# Mutational study of a nanobody against a Dabb family protein

The target was a Dabb family protein from Bacillota, and the binder was a nanobody (VHH). All structures and binding outcomes described here were computed predictions, not experimental measurements.

Target sequence: MMVKHLVSWKFKPELSEEQKAAVAAEFNERLQAVKAVAEGVVDVKVIAPPLPTSSADIVLDSTFVSAEALAAYQVHPGHVEAVGVCVKPYLTDRTCCDYECE

Starting nanobody sequence: QVQLQESGGGLVQAGGSLRLSCAASGRTSGTYAMGWYRQAPGKERELVATIYYFGLTEYADSVRGRFTIARDNAKNTVYLQMNSLNPEDTAVYYCNAAIFDRRRGEFEDYWGQGTQVTVSS

Predicted starting complex, target first:
Amino acid sequence: MMVKHLVSWKFKPELSEEQKAAVAAEFNERLQAVKAVAEGVVDVKVIAPPLPTSSADIVLDSTFVSAEALAAYQVHPGHVEAVGVCVKPYLTDRTCCDYECE
Amino acid sequence: QVQLQESGGGLVQAGGSLRLSCAASGRTSGTYAMGWYRQAPGKERELVATIYYFGLTEYADSVRGRFTIARDNAKNTVYLQMNSLNPEDTAVYYCNAAIFDRRRGEFEDYWGQGTQVTVSS
Repeated sequence: MMVKHLVSWKFKPELSEEQKAAVAAEFNERLQAVKAVAEGVVDVKVIAPPLPTSSADIVLDSTFVSAEALAAYQVHPGHVEAVGVCVKPYLTDRTCCDYECE
Repeated sequence: QVQLQESGGGLVQAGGSLRLSCAASGRTSGTYAMGWYRQAPGKERELVATIYYFGLTEYADSVRGRFTIARDNAKNTVYLQMNSLNPEDTAVYYCNAAIFDRRRGEFEDYWGQGTQVTVSS
């Protein structure tokens, strides 16, 4: 059974559209770099903006071969850095859903 | 090692202005936030202002609208423009930088030695 890790946030209201785009692009780039070296990462996508019907401003949509692979990915130094650089200063209202799939 | 060197402190009359600067040197690659804290005698160190890598700024309520933080990434230097100073702003001002240590997998806070700001009435 694979694991889906779906996370959504809002941007802090004081960010400009240019800042939002820069944060999202950097977050995606850093997570792709971690995927390239981490075991058991099937897919990672940062979606910003999602469709206009969405309540969230930015979405992380990721898939792992197992819960163990997800846990290892989340503690990887590259992932820790990406969160500190791109998430903690700029994003709020985190909602996370992890579930088995396929 | 990372060193932070503050300058620009001093004595100023109420209503006046000062500009603090803080230059970071040493292993400064990976600096993701810089800012200023202050500590008055008998009080806890408190945040004054922070600027993050993508330009987001945060200010303490007591200084909002009077102080402006800016960063010169080319010089690894952060500035604090302090306008409309009052005696309550009297404190030692400390520069802070948050830098990621890839070997430890953690962000580390670095601190300057502090620069005194004294506002006379």

The target site comprised a helical stretch from Gln19 to Arg30, another from Pro77 to Val85, and the loop residues Lys12, Glu14, Leu15, Pro89 and Tyr90. The nanobody faced it with its binding loops, CDR1, CDR2 and CDR3. Residues are numbered sequentially along each chain, not by an antibody scheme.

Each step mutated the best design so far, called the reference, and was compared with it. The starting nanobody was the first reference.

## 1. F100I/G105R

Both mutations lay in CDR3, where Phe100 rested against target Pro77, Val80 and Glu81, and Gly105 grazed the same proline and valine. Predicted binding with F100I/G105R worsened greatly, and the pair was dropped. The variant could not be placed reliably on the target. Loss of the ring or crowding by arginine may have been responsible, but the effects were not separated.

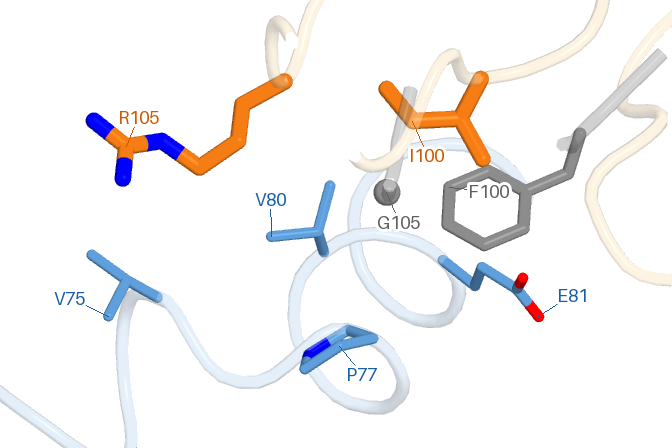
F100I/G105R near target Pro77, Val80 and Glu81, with old side chains in gray, new ones in orange and target residues in blue. Throughout, dashed lines are the polar contacts of just the one model drawn; the text follows the consensus of the predictions, so the two can differ.

## 2. F100H

F100H alone put histidine in place of the phenyl ring lying on target Pro77, Val80 and Glu81. The mutation was predicted to be strongly unfavorable and was not kept. No dependable binding geometry emerged. Histidine is aromatic but smaller and more polar, so it probably covered the proline and valine less well.

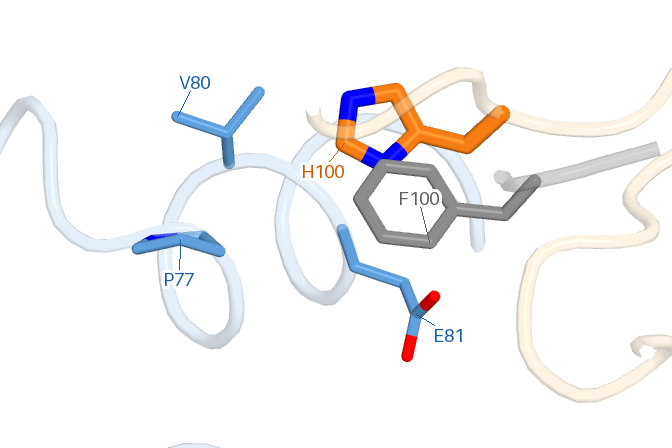
F100H beside target Pro77, Val80 and Glu81.

## 3. Y52P/R102L

Tyr52 in CDR2 contacted target Pro89 and Tyr90, while Arg102 in CDR3 formed a salt bridge with target Glu81 and lay near the like-charged target Arg30. Y52P/R102L yielded a much looser predicted binder and was discarded. Its position on the target was uncertain. Leucine cannot form the salt bridge, and proline may have distorted CDR2; either could have outweighed any relief of charge repulsion.

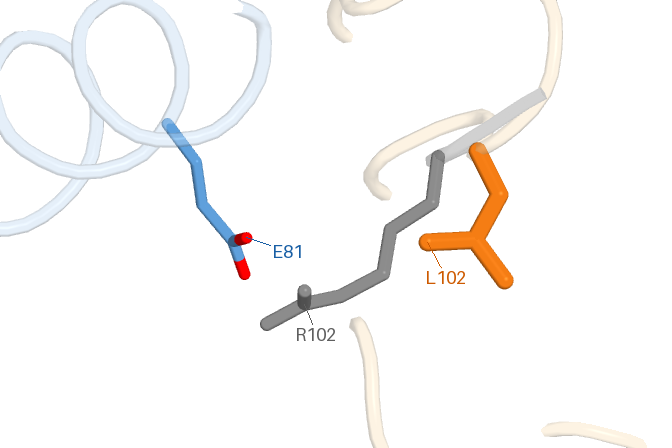
R102L near target Glu81, with the variant laid onto the reference pose.

## 4. L56G

L56G removed a CDR2 side chain that nestled against target Glu14, Leu15 and Tyr90. With this mutation, contact with the target was expected to weaken sharply, so leucine stayed. The modelled complex was too uncertain to interpret. Glycine presumably gave up nonpolar contact and made the loop more flexible.

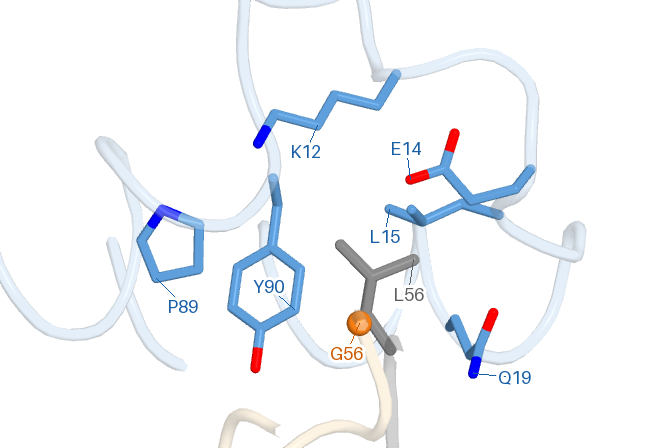
L56G among target residues including Glu14, Leu15 and Tyr90.

## 5. Y53V/F107Y

Tyr53 in CDR2 only brushed target Tyr90, whereas Phe107 in CDR3 lay across target Glu81, Gly84 and Val85. Computed binding with Y53V/F107Y worsened, and the reference was unchanged. No trustworthy contacts could be assigned. The added hydroxyl at binder position 107 may have been hard to accommodate, although the valine could equally have contributed.

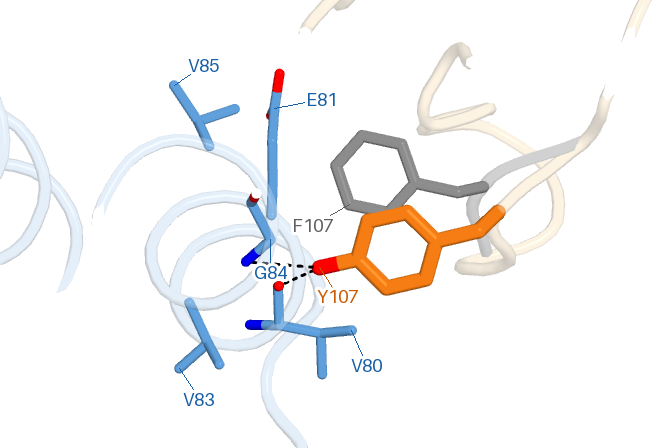
F107Y beside target Glu81, Gly84 and Val85.

## 6. Y52F/F107V

This step removed the hydroxyl from binder Tyr52, next to target Pro89 and Tyr90, and shortened binder Phe107, next to target Glu81, Gly84 and Val85. The pair was highly unfavorable in the prediction and was set aside. The variant had no well-defined placement. Replacing a ring with valine was the larger chemical change, but neither mutation was isolated.

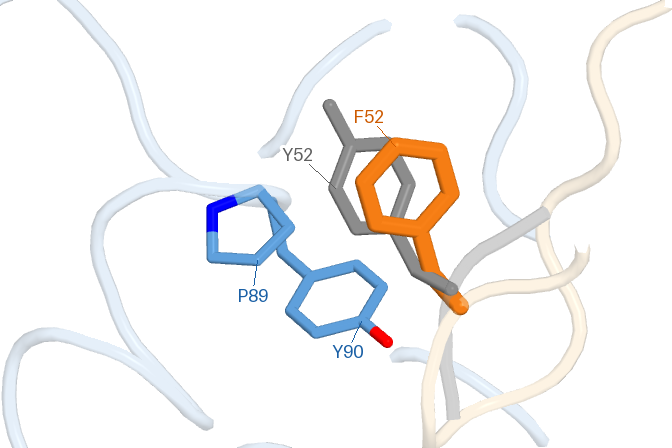
Y52F beside target Pro89 and Tyr90.

## 7. F107I

F107I exchanged the CDR3 ring over target Glu81, Gly84 and Val85 for a branched aliphatic side chain. It yielded a far looser binder in the model, and phenylalanine was retained. The new contacts could not be established. Hydrophobicity alone appeared insufficient, perhaps because a flat ring fits the helix surface left open by target Gly84.

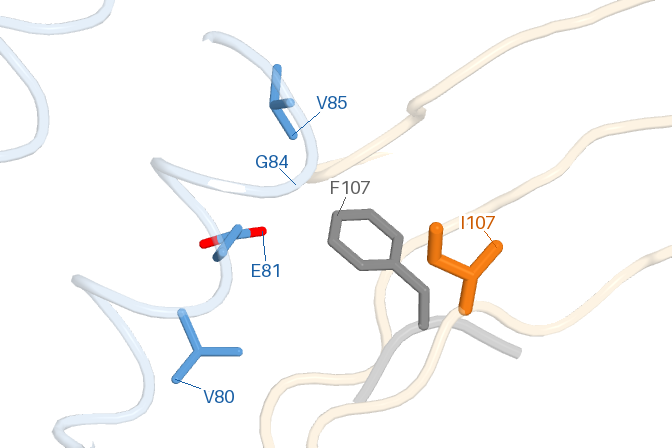
F107I near target Val80, Glu81, Gly84 and Val85.

## 8. F100Y

F100Y added a hydroxyl to the CDR3 ring that met target Pro77, Val80 and Glu81. When it was applied, predicted binding weakened greatly, and the mutation was rejected. No reliable arrangement of the complex was found. Together with F100H, this suggested that the position favored a wholly nonpolar ring, possibly because burying a polar group there was costly.

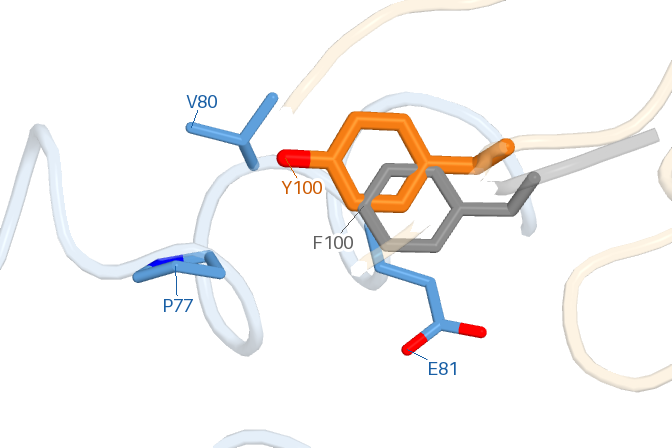
F100Y beside target Pro77, Val80 and Glu81.

## 9. Y53K

Y53K placed a flexible, positively charged side chain in CDR2, where tyrosine had made only marginal contact with target Tyr90. Predicted binding improved, and the variant became the reference.

Binder Lys53 formed a salt bridge with target Glu26 and a backbone hydrogen bond with target Tyr90. These gains apparently outweighed its proximity to the positive target Arg30 and the loss of contact between binder Phe100 and target Val80.

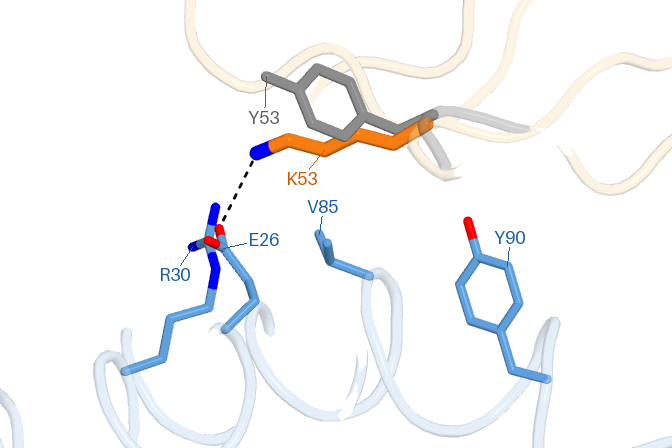
Y53K with target Glu26, Arg30, Val85 and Tyr90.

## 10. Y32S/F54N

Tyr32 in CDR1 leaned on target Val85. Phe54 in CDR2 sat among target Ala22, Val23, Glu26 and Tyr90, with backbone hydrogen bonds to target Gln19 and Tyr90. Y32S/F54N was computed to be very unfavorable and was not carried forward. The binding geometry was unresolved. Trading both rings for small polar groups probably removed useful nonpolar surface, though this step could not apportion the loss.

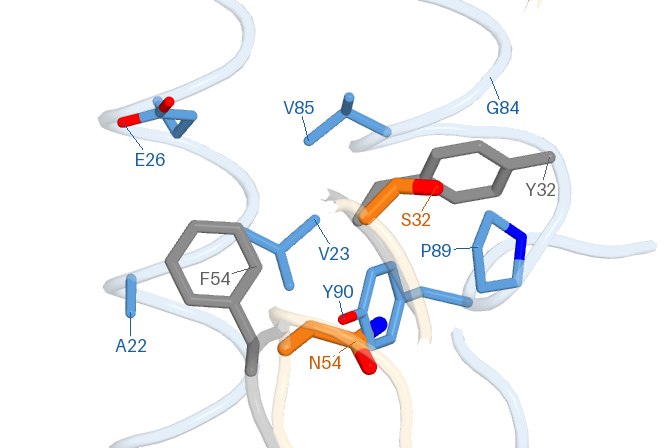
Y32S/F54N laid onto the reference pose, near target Ala22, Val23, Glu26, Val85 and Tyr90.

## 11. Y52T/E108V

Binder Tyr52 lay against target Pro89 and Tyr90, while Glu108 in CDR3 had no persistent contact with the target. Y52T/E108V yielded a tighter predicted binder, and both mutations joined Y53K in the reference.

Binder Thr52 remained against target Tyr90 and now hydrogen-bonded to it, while binder Val108 still made no lasting contact. In CDR1, Arg27 gained a salt bridge to target Glu81, Ser29 gained a backbone hydrogen bond to target Arg30, and Tyr32 shifted from target Val85 to Pro89. Binder Arg102 no longer lay close to target Arg30, and binder Glu58 lost its salt bridge to target Lys12. The smaller threonine may have let the interface resettle, but a contribution from E108V could not be excluded.

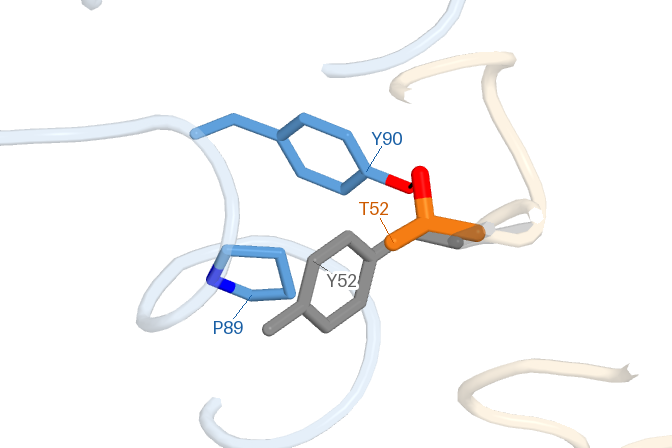
Y52T beside target Pro89 and Tyr90.

## 12. Y32I

Y32I replaced the CDR1 ring that now touched target Pro89 with a compact nonpolar side chain. With this mutation, contact with the target was expected to strengthen, and the variant became the reference.

Binder Ile32 settled against target Gly84. In CDR3, Phe100 gained contact with target Pro77, and Phe107 with target Glu81. Reduced bulk in CDR1 may have allowed both loops to sit more closely on this helix.

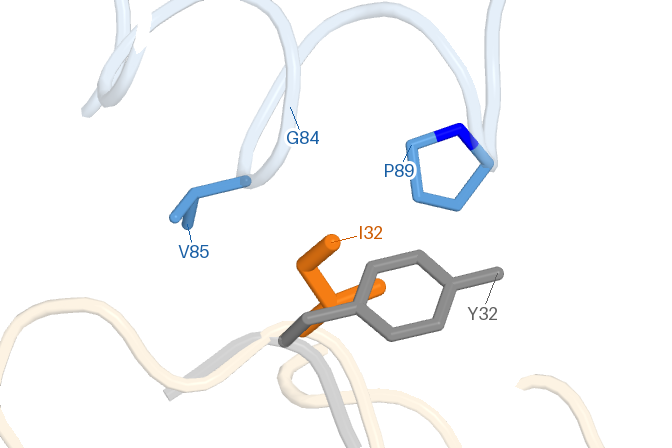
Y32I near target Gly84, Val85 and Pro89.

## 13. F54N

F54N was next applied alone, replacing the CDR2 ring surrounded by target Ala22, Val23, Glu26 and Tyr90. Modelled binding worsened severely, so phenylalanine was kept. The variant could not be positioned with confidence. This mutation was thus sufficient for a large predicted loss, probably because a small amide suits this mostly nonpolar patch poorly.

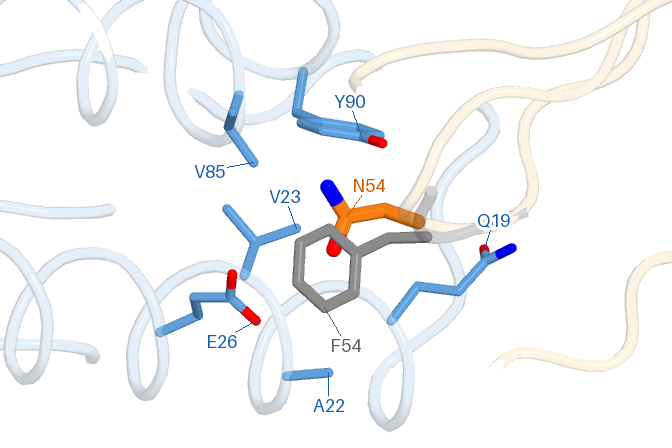
F54N laid onto the reference pose, with target Gln19, Ala22, Val23, Glu26 and Tyr90.

## 14. I32S/F100H

Binder Ile32 contacted target Gly84, and binder Phe100 covered target Pro77, Val80 and Glu81 in this reference. The polar pair I32S/F100H was predicted to be unfavorable and was dropped.

Binder Ser32 only skimmed target Gly84 and Val85. Binder His100 touched and hydrogen-bonded to target Glu81 but no longer covered the proline and valine. Elsewhere in CDR3, Arg102 gained contact with target Pro77, and Phe107 lost contact with target Glu81. The new hydrogen bond apparently did not repay the lost nonpolar packing.

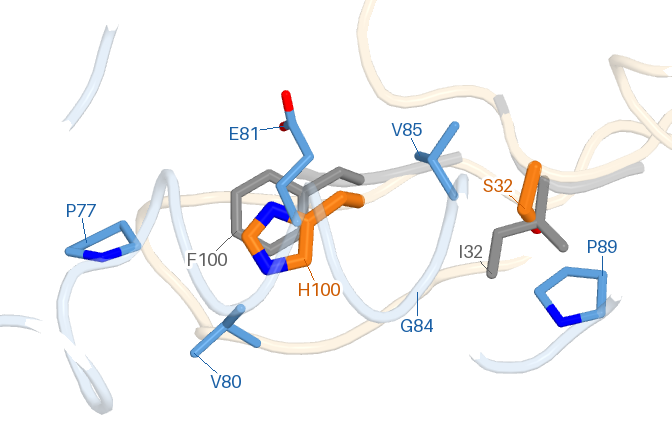
I32S/F100H with target Pro77, Val80, Glu81, Gly84 and Val85.

## 15. F54I

F54I kept binder position 54 hydrophobic but removed the ring that met target Ala22, Val23, Glu26 and Tyr90. It yielded a much looser computed binder and was not adopted.

Isoleucine touched target Leu15, Gln19, Val23 and Tyr90 but lacked the former backbone hydrogen bonds. Binder Thr52 and Lys53 also lost their hydrogen bonds to target Tyr90. In CDR1, Ser29 gained a hydrogen bond to target Glu81, and Ile32 moved from target Gly84 to Val85 and Pro89. Branching close to the backbone may have displaced CDR2.

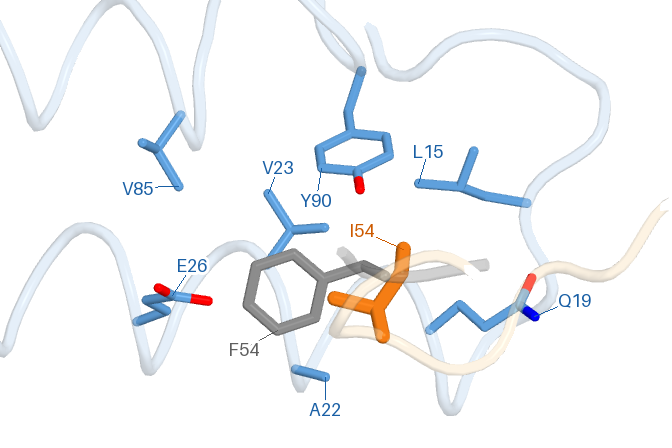
F54I among target Leu15, Gln19, Ala22, Val23, Glu26 and Tyr90.

## 16. F54L

F54L replaced the same ring, between target Ala22, Val23, Glu26 and Tyr90, with a side chain that branches farther out. When it was applied, predicted binding weakened greatly, and the reference stood.

Leucine preserved the backbone hydrogen bonds to target Gln19 and Tyr90 and most of the packing. However, it did not reach target Glu26, and binder Lys53 lost its backbone hydrogen bond to target Tyr90. These modest changes only partly explained so large a loss, but the series suggested a need for the size and flatness of phenylalanine.

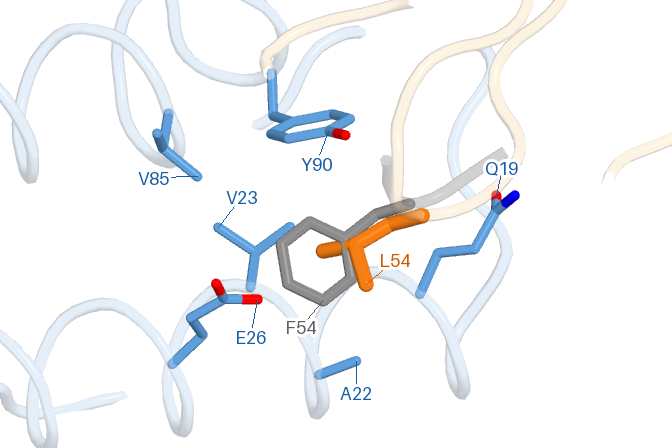
F54L among target Gln19, Ala22, Val23, Glu26 and Tyr90.

## 17. T52S

T52S removed a methyl group from the CDR2 threonine that touched and hydrogen-bonded to target Tyr90. Predicted binding worsened, and threonine was retained. Serine kept both interactions, so the contacts did not explain the result. The methyl group may have helped hold the local conformation.

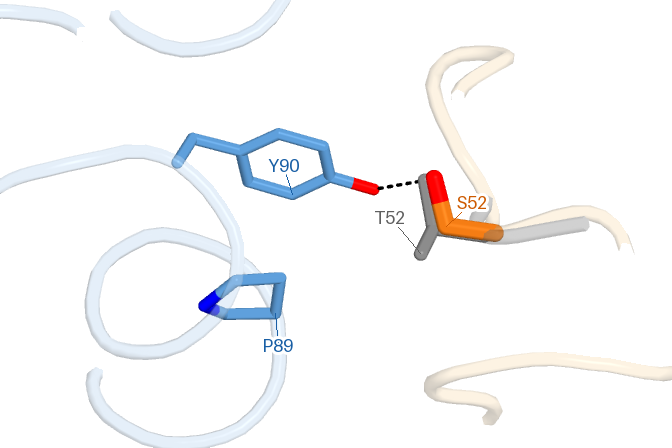
T52S beside target Pro89 and Tyr90.

## 18. G55L/F100K

Gly55 in CDR2 made glancing contact with target Gln19 and Tyr90, and Phe100 in CDR3 lay on target Pro77, Val80 and Glu81. G55L/F100K was strongly unfavorable in the model and was discarded. No credible placement was obtained. Lysine may have suited the nonpolar patch poorly despite the nearby glutamate, or leucine may have strained the CDR2 turn.

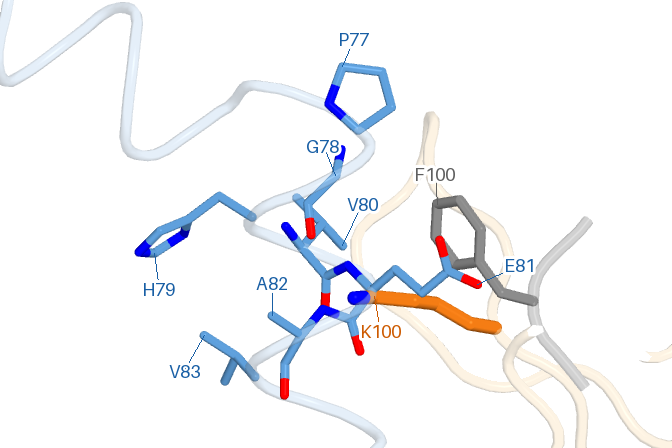
F100K laid onto the reference pose, near target Pro77, Val80 and Glu81.

## Final design and preferences of the target

The best design was that of step 12, carrying Y32I/Y52T/Y53K/E108V. Its predicted binding was far better than that of the starting nanobody, and its interface was modelled with confidence.

Final nanobody sequence: QVQLQESGGGLVQAGGSLRLSCAASGRTSGTIAMGWYRQAPGKERELVATITKFGLTEYADSVRGRFTIARDNAKNTVYLQMNSLNPEDTAVYYCNAAIFDRRRGEFVDYWGQGTQVTVSS

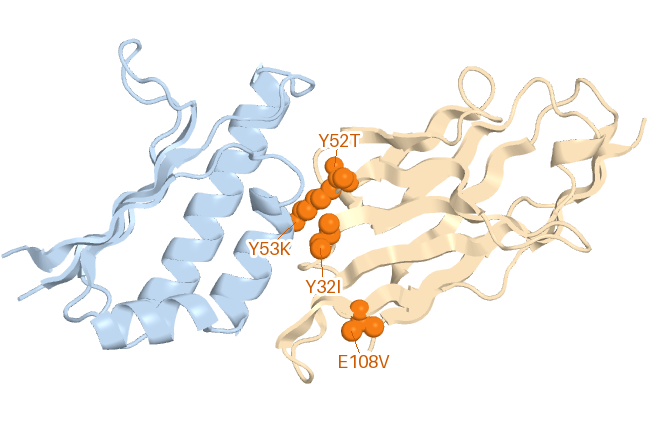
The final complex, with the target in pale blue, the binder in pale orange and the side chains that differ from the start as orange spheres.

The predictions favored nonpolar anchors in CDR2 and CDR3. Binder Phe54 occupied the patch around target Ala22, Val23 and Tyr90, and binder Leu56 covered the neighboring target Leu15. Binder Phe100 and Phe107 lay along the target helix from Pro77 to Val85. Every variant that altered one of these anchors had weaker predicted binding.

Around the anchors, the predictions favored compact branched side chains at binder positions 32 and 52: isoleucine against target Gly84, and threonine hydrogen-bonded to target Tyr90. Positive residues complemented the acidic parts of the site, with binder Lys53 meeting target Glu26, and binder Arg27 and Arg102 meeting target Glu81. Binder Val108 was carried along without evidence of a benefit of its own.

The predictions argued against polar rings at binder position 100, aliphatic substitutes at 54 and 107, an amide at 54, and trimming 56 to glycine or 52 to serine. Overall, they favored preserving the phenylalanine rings while adjusting size and charge at nearby positions.